Scientist: A tryptophan on one of the target's strands is the most distinctive residue of this site. The target is excinuclease ABC subunit C from Alphaproteobacteria, with this sequence: MPAKAGIALGISYPLVMGGWTYILTNKPRGVLYIGVTSNIAARIAQHRSGTGSAFCRRYGLNRLVLVESHAEILSAIAREKALKAWKRDWKIRLIERNNPDWTDLFERLL

The binder is a nanobody, numbered sequentially along its chain, and starts as: QVQLQESGGGLVQAGGSLRLSCAASGTFIRFYIAGWYRQAPGKERELVASIAVVGRTKYADSVKGRFTISRDNAKNTVYLQMNSLKPEDTAVYYCAVRPVGKVSPSDEFTYWGQGTQVTVSS

The two are predicted to dock like this:
């Protein structure tokens, strides 16, 4: 269903390729940064090289502790907005549900 | 609901080549670590090759230099090119995927295809 809209409206096909919502931290239960991207590996590499976000660079947020894939980029954006409104303890529980040891997931992308 | 469908199996003579395909539906294959497994009669299922989200590959020692895993994200398909086939490669070959975001000792989130038979005659 998604391919037709991109062609008909001149929308680039990244919208039909979906997106990722993610959380970076500096350490287990540390400072949390929530982001969204269409290209998770490239975006996390930017963060890790210090060119992703001033906030992430300032606080050393380069450990990827949560990733969620979405068939539509708009769904990933909606999820990012929802997570930003969550209480900190709720975000921590979400991370620990699927990644109890706060393992850096970047290597699993490679 | 992730669905995986293998194709491209068959009967081939030793020294021959075969290309397996795994078409994904219900998701985008680029979100997963993908792998090919095989199971010969009376043996446990074994990992043959895997490909990560970025594209790093890993191979079982028994197939290194002969088999190549690849992925075409635009076609939502994973491939296994099998060259220099041996009778020992005879097995049912399965495509499987694993999500990146779940860290678990058990492989509970791995989705599997139905399998395709590869038979290598001497």
């Amino acid at each position: 269903m998604p391919a037709k809209a991109g062609i008909a409206l001149g929308i680039s096909y990244p919208l039909v390729m979906g997106g990722w919502t993610y959380i970076l931290t500096n350490k287990p239960r540390g400072v949390l940064y929530i982001g969204v991207t269409s290209n998770i590996a490239a975006r996390i590499a930017q963060h890790r090289s210090g060119t992703g976000s001033a906030f992430c660079r300032r606080y050393g947020l380069n450990r990827l502790v949560l990733v969620e894939s979405h068939a539509e980029i708009l769904s990933a954006i909606a999820r990012e907005k929802a997570l930003k409104a969550w209480k900190r303890d709720w975000k921590i529980r979400l991370i620990e549900r699927n990644n109890p040891d706060w393992t850096d997931l970047f290597e699993r992308l490679l | 609901q992730v669905q995986l469908q293998e194709s491209g199996g068959g009967l081939v003579q030793a020294g021959g080549s075969l290309r397996l395909s795994c078409a994904a539906s219900g998701t985008f294959i680029r979100f997963y670590i993908a792998g090919w497994y095989r199971q010969a009669p009376g043996k446990e299922r074994e990992l043959v090759a895997s490909i990560a989200v970025v594209g790093r590959t890993k191979y079982a020692d028994s197939v290194k230099g002969r088999f190549t895993i690849s992925r075409d994200n635009a076609k939502n398909t994973v491939y296994l090119q099998m060259n220099s086939l041996k009778p020992e490669d005879t097995a049912v070959y399965y495509c499987a995927v694993r999500p990146v975001g779940k860290v678990s000792p058990s492989d509970e989130f791995t989705y599997w295809g139905q399998g395709t038979q590869v038979t290598v005659s001497s």

Colleague: Every structure and outcome here is a prediction, untested by experiment. All swaps are in the binder, and the starting design is the current lead.

Scientist: Would a variant with Ile33 to Pro in CDR1 and Ala52 to Lys in CDR2 outcompete it?

Colleague: No, it is predicted to lose badly, with no reliable pose. Ile33 grazes the target's Arg108, and Ala52 rests on its Leu110. Proline could distort the backbone, or lysine could put charge against leucine; either might be responsible.

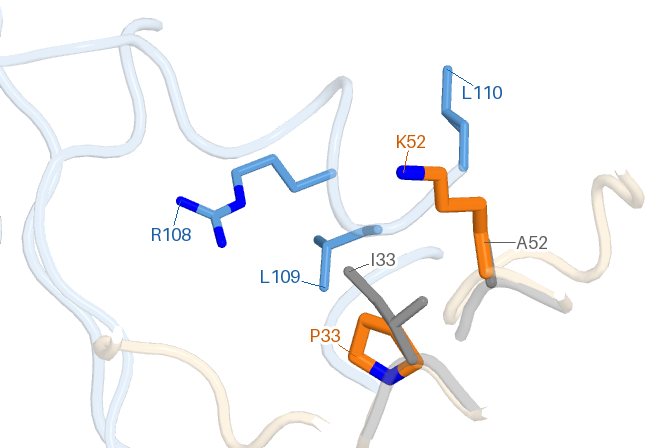
Ile33 to Pro and Ala52 to Lys, overlaid on the earlier pose near target Arg108 and Leu110, with old side chains gray, new ones orange and target residues blue. Each close-up shows one of several predicted models, with close polar atoms joined by dashes; the text goes by what most predictions agree on, which may be fewer bonds.

Scientist: I'm curious whether Val100 to Pro, in CDR3, holds the target more firmly.

Colleague: Yes, more firmly in the prediction, so it becomes the current lead. Valine lies against the target's Arg108 and Leu109; proline keeps Leu109 and reaches Trp20. The binder's Phe31 also gains target Ala71, and its Gly55 makes a backbone hydrogen bond with Leu110. The compact ring probably suits this hydrophobic patch while stiffening the loop.

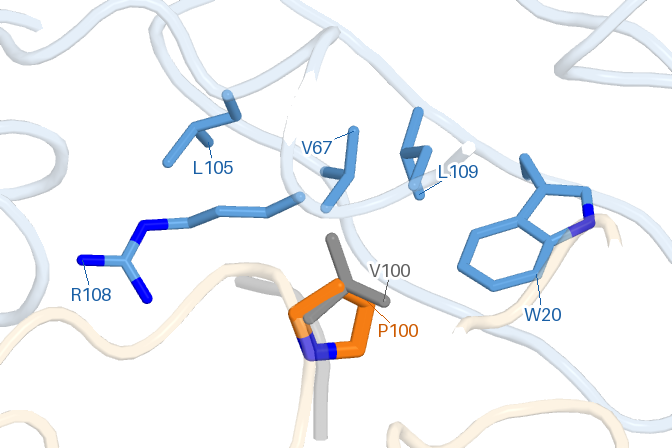
Val100 to Pro beside target Trp20, Arg108 and Leu109.

Scientist: How does Arg30 to Trp, in CDR1, with Pro100 to Gly rank against the current lead?

Colleague: The lead is predicted to bind far more strongly; the variant finds no convincing pose. Arg30 leans on the target's Met17 and hydrogen bonds to its backbone. Tryptophan may not manage that, and glycine gives up proline's packing and rigidity. The effects can't be separated.

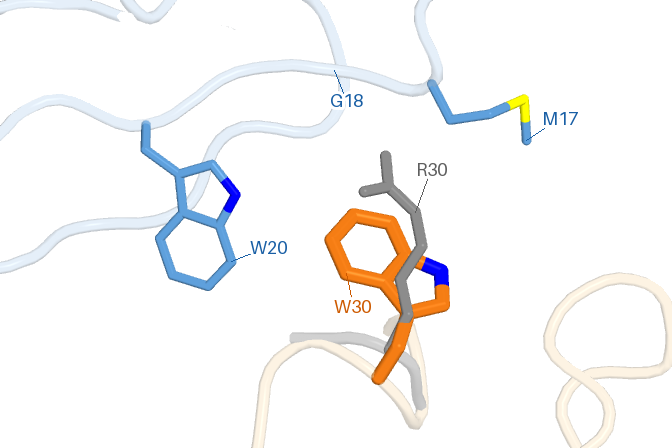
Arg30 to Trp, overlaid on the earlier pose near target Met17, Gly18 and Trp20.

Scientist: Suppose Phe31 to Leu were present in CDR1. Would the binder be poorer?

Colleague: No, about as good in the prediction, and Phe31 stays. Its ring covers the target's Trp20, Ser69, His70 and Ala71. Leucine contacts Gly18 and Trp20, with a backbone hydrogen bond to Ser69. The binder's Arg30 picks up Trp20 as Pro100 loses it, so the changes may balance.

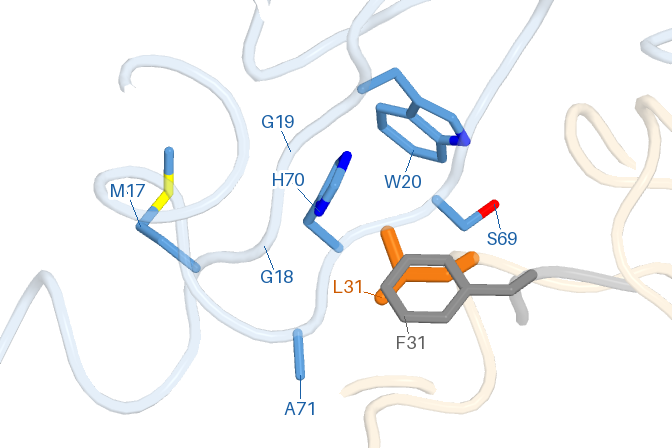
Phe31 to Leu among target Gly18, Trp20, Ser69 and His70.

Scientist: Would Val103 to Ser, in CDR3, outcompete the current lead?

Colleague: No, it is expected to fall far behind, without a dependable pose. Valine sits against the target's Asn99 and Arg108 while its backbone bonds to Asn98. Small, polar serine probably offers too little packing to hold that arrangement.

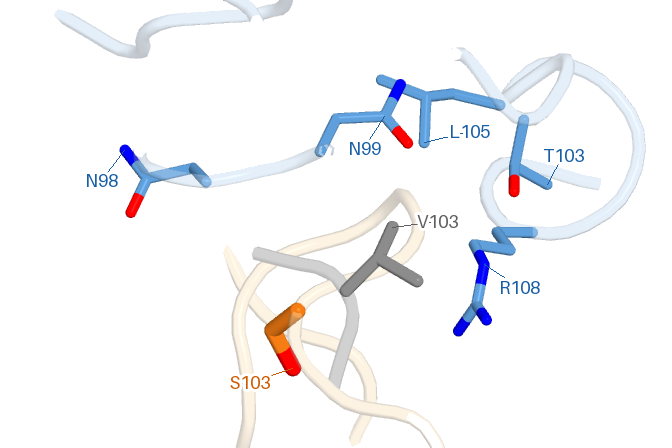
Val103 to Ser, overlaid on the earlier pose near target Asn98, Asn99 and Arg108.

Scientist: Does Val103 to Ile give a firmer grip?

Colleague: No, a weaker one is predicted. Isoleucine keeps valine's contacts and adds the target's Leu105, so the contacts don't explain the drop. Perhaps the space fits valine closely.

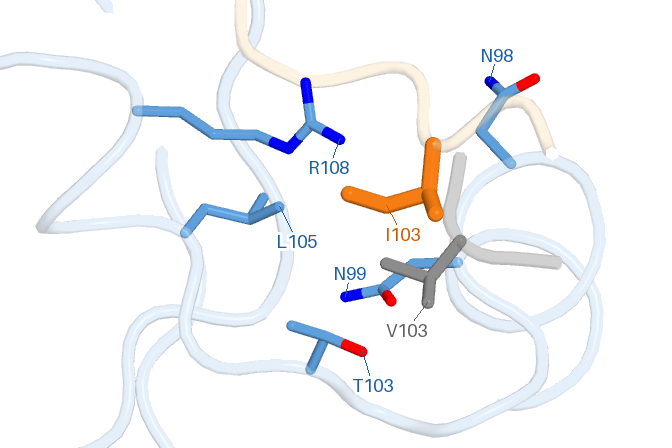
Val103 to Ile beside target Asn99, Leu105 and Arg108.

Scientist: Rank Val53 to Ala plus Gly55 to Tyr, both in CDR2, against the current lead.

Colleague: The lead is far stronger in the model, which can't place the variant with confidence. Val53 packs against the target's Trp20 and Leu109, and the backbones of Val53 and Gly55 bond to Leu109 and Leu110 respectively. Alanine removes hydrophobic surface, and tyrosine might not adopt glycine's backbone shape. Either could matter.

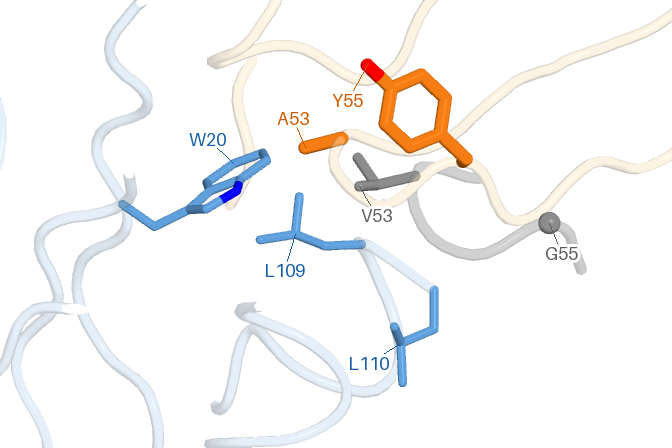
Val53 to Ala and Gly55 to Tyr near target Trp20, Leu109 and Leu110.

Scientist: With Val54 to Tyr, in CDR2, and Pro100 to Leu, would the binder be poorer?

Colleague: Yes, much poorer, by prediction. Tyr54 trades valine's contact with target Leu110 for packing and a hydrogen bond at Ile40, while Leu100 adds target Val67 and Arg108. But the binder's Val53 and Gly55 lose their backbone bonds to Leu109 and Leu110. Added bulk at either position may push CDR2 off the target's tail.

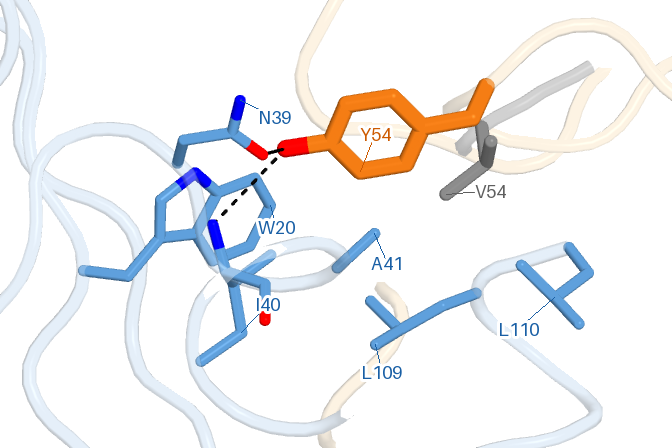
Val54 to Tyr near target Ile40, Ala41, Leu109 and Leu110.

Scientist: Would Ala52 to Leu, with Arg98 to Tyr in CDR3, outcompete the current lead?

Colleague: Yes, it is predicted to, and both swaps carry forward. Leucine extends alanine's contact with target Leu110 to Arg108. Tyrosine only brushes Arg108, but removes a positive charge beside it. The binder's Val54 gains a backbone bond to Leu110, though Val53 loses its bond to Leu109 and Asp107 its salt bridge to Arg108. Better packing or less repulsion could explain the gain.

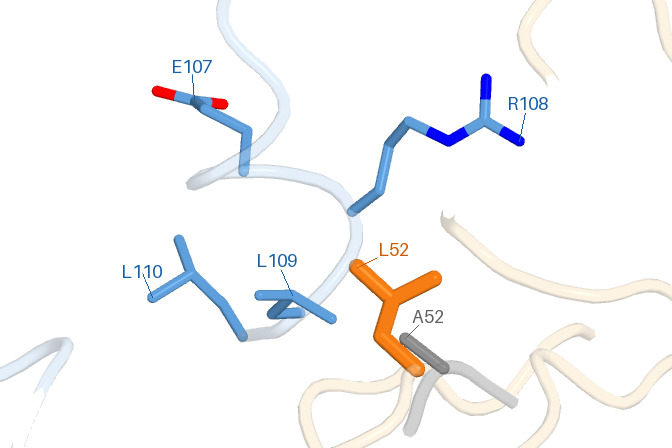
Ala52 to Leu beside target Arg108 and Leu110.

Scientist: Do Leu52 to Phe and Arg56 to Thr, in CDR2, hold the target more firmly?

Colleague: No, far less firmly in the prediction, with no trustworthy pose. Both original residues lie against the target's Leu110, and Arg56 bonds to it backbone to backbone. Phenylalanine may be too bulky, or threonine too short to cover that leucine.

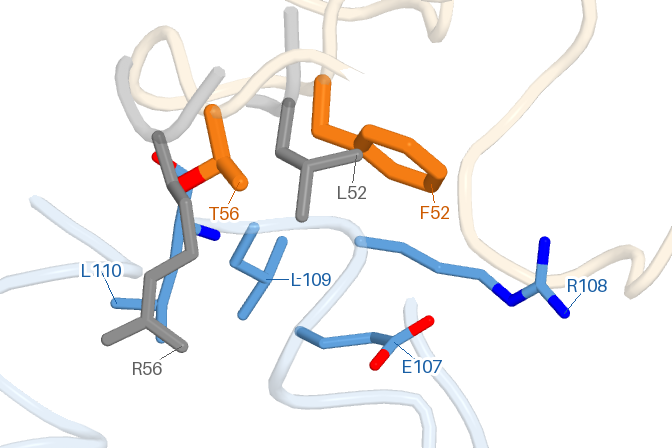
Leu52 to Phe and Arg56 to Thr near target Arg108 and Leu110.

Scientist: Which is stronger, Phe28 to Tyr in CDR1 or the current lead?

Colleague: Neither; they are predicted to be equivalent, so Phe28 stays. Here phenylalanine just skims the target's Leu15, while tyrosine settles on Ala71. This contact seems peripheral.

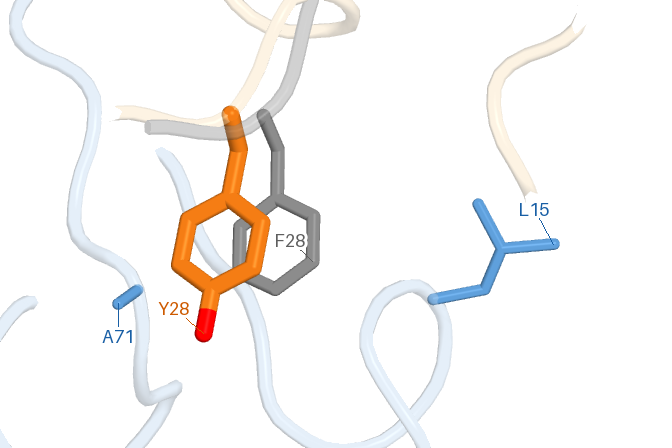
Phe28 to Tyr near target Leu15 and Ala71.

Scientist: Suppose Lys102 to Gln were present in CDR3. Would binding suffer?

Colleague: Yes, severely in the model, and the pose becomes uncertain. Lysine lies along the target's Asn98 and hydrogen bonds to it, while its backbone bonds to Arg108. Glutamine can hydrogen bond too, so lysine's reach or charge may be what counts.

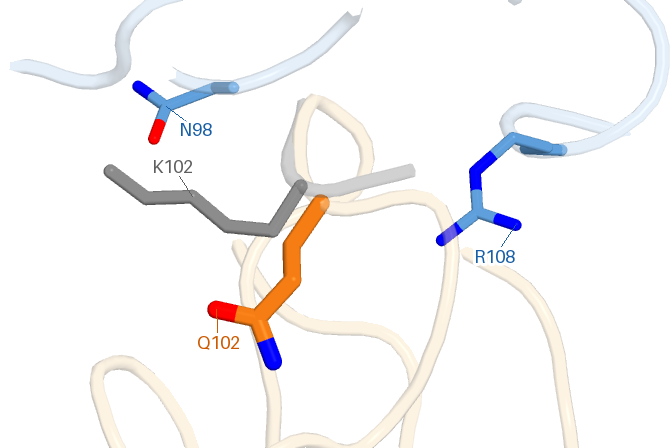
Lys102 to Gln near target Asn98 and Arg108.

Scientist: Would Val103 to Ser outcompete the current lead, now that it carries Leu52 and Tyr98?

Colleague: No, it is again predicted to lose heavily, lacking a credible pose. Valine still meets the target's Asn99 and bonds to the Asn98 backbone. The other swaps apparently can't compensate for its packing.

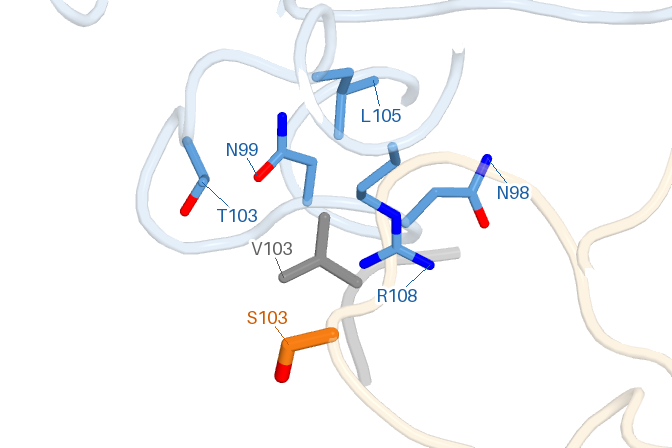
Val103 to Ser, overlaid on the earlier pose near target Asn98 and Asn99.

Scientist: I'm curious whether Phe31 to Tyr tightens the hold.

Colleague: No, the predicted hold is far weaker, with no settled pose. Phenylalanine nestles among the target's Trp20, Ser69, His70 and Ala71. Since leucine is tolerated, the added hydroxyl probably lacks room or a hydrogen-bonding partner.

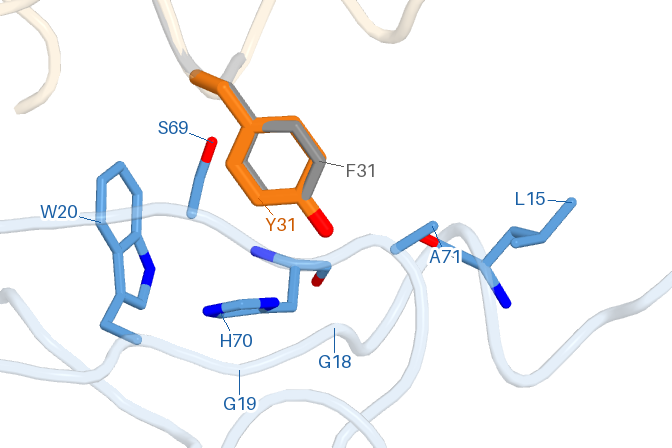
Phe31 to Tyr, overlaid on the earlier pose near target Trp20, Ser69, His70 and Ala71.

Scientist: Rank Tyr98 to Lys against the current lead.

Colleague: They look equivalent in the prediction, and Tyr98 stays. Lysine replaces a glancing contact with a positive charge near the target's Arg108, while the binder's Pro99 gains a backbone hydrogen bond there. The tolerated charge hints that Leu52 matters more in the earlier pair, without proving it.

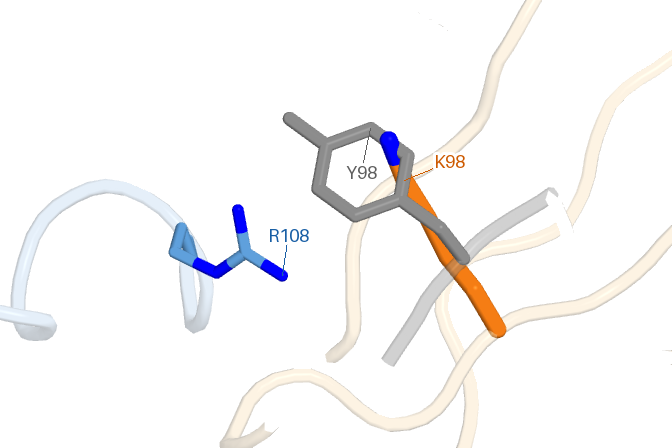
Tyr98 to Lys beside target Arg108.

Scientist: Would Pro100 to Leu on its own make a poorer binder?

Colleague: Yes, a far poorer one is predicted. Leucine keeps proline's contacts with target Trp20, Val67 and Leu109 and adds packing on Arg108, but the binder's Val54 loses its backbone bond to Leu110. With valine also trailing proline, the ring's shape and rigidity seem to matter more than hydrophobic bulk.

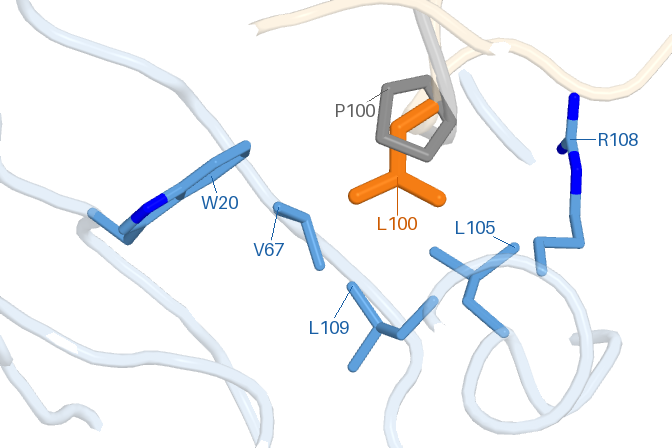
Pro100 to Leu among target Trp20, Val67, Arg108 and Leu109.

Scientist: Would Val54 to Ala outcompete the current lead?

Colleague: Yes, it is expected to, and becomes the current lead. Alanine gives up packing against the target's Ala41 and Leu109, but keeps Leu110 and the backbone bonds to both leucines. A smaller side chain may let those backbones pair more comfortably.

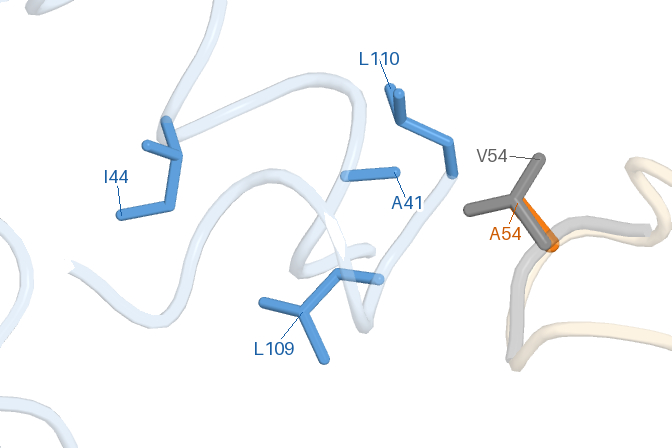
Val54 to Ala near target Ala41, Leu109 and Leu110.

Scientist: Does Arg30 to Tyr leave the target more firmly bound?

Colleague: No, less firmly, as modelled. Arginine now only grazes the target's Met17, Gly18, Trp20 and Ala71, and tyrosine just Gly18 and Trp20. Such faint contacts don't explain the loss.

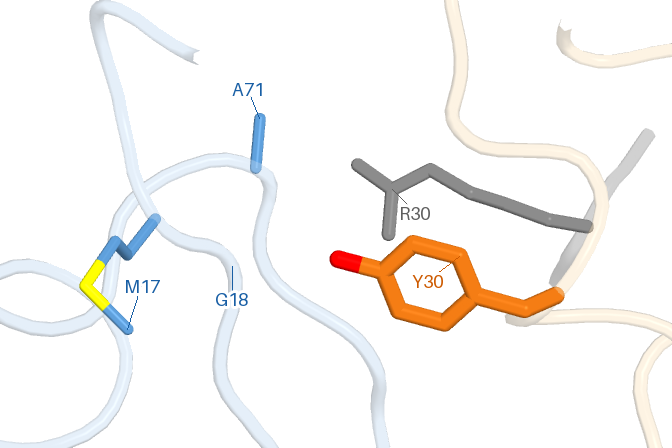
Arg30 to Tyr near target Met17, Gly18 and Ala71.

Scientist: How does Phe28 to Trp rank against the current lead?

Colleague: They are predicted to be evenly matched, so Phe28 stays. Phenylalanine now rests on the target's Ala71, while tryptophan makes no lasting contact. Again, this position seems to contribute little.

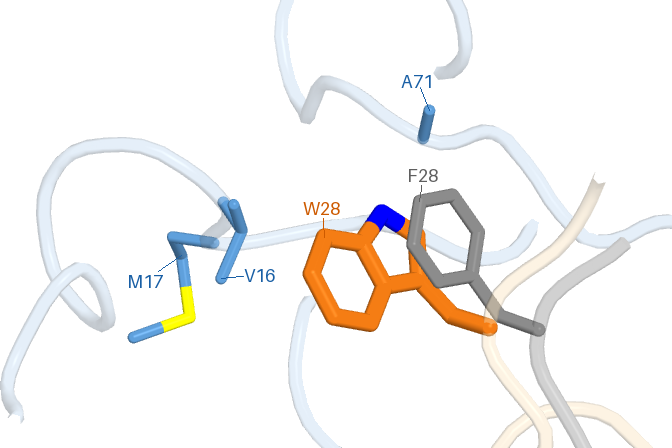
Phe28 to Trp near target Met17 and Ala71.

Scientist: Which design comes out best overall?

Colleague: The one combining Ala52 to Leu, Val54 to Ala, Arg98 to Tyr and Val100 to Pro. It has a confidently modelled interface and is predicted to bind far better than the start: QVQLQESGGGLVQAGGSLRLSCAASGTFIRFYIAGWYRQAPGKERELVASILVAGRTKYADSVKGRFTISRDNAKNTVYLQMNSLKPEDTAVYYCAVYPPGKVSPSDEFTYWGQGTQVTVSS

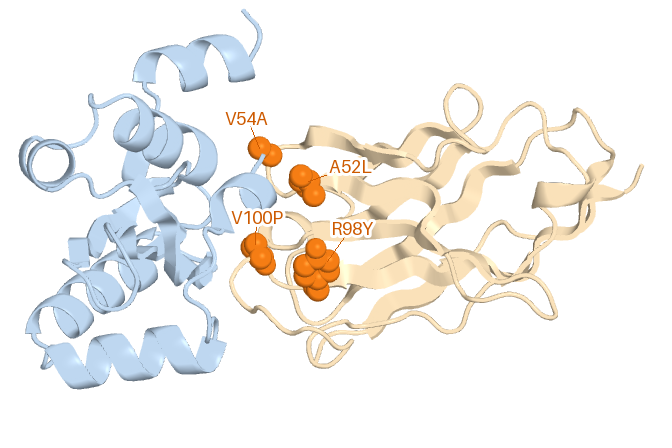
The final complex, with the target pale blue, the binder pale orange and side chains that differ from the start as orange spheres.

Scientist: So what does this target want from a binder?

Colleague: The predictions favor backbone pairing between the binder's residues 53 to 56 and the target's tail, Arg108 to Leu110. That goes with a small alanine at 54 and leucine at 52, alongside the original Val53, Gly55 and Arg56, which are only ever changed in paired swaps. Against the target's Trp20, they favor proline at 100 and phenylalanine or leucine at 31. Near its Asn98 and Asn99, they favor lysine at 102 and valine at 103. Arginine is preferred at 30, while 28 and 98 tolerate the alternatives tried.

They argue against tyrosine at 30 or 31, leucine at 100, glutamine at 102, and serine or isoleucine at 103. Above all, they discourage added bulk that gains side-chain contacts at the cost of backbone bonds to the target's tail.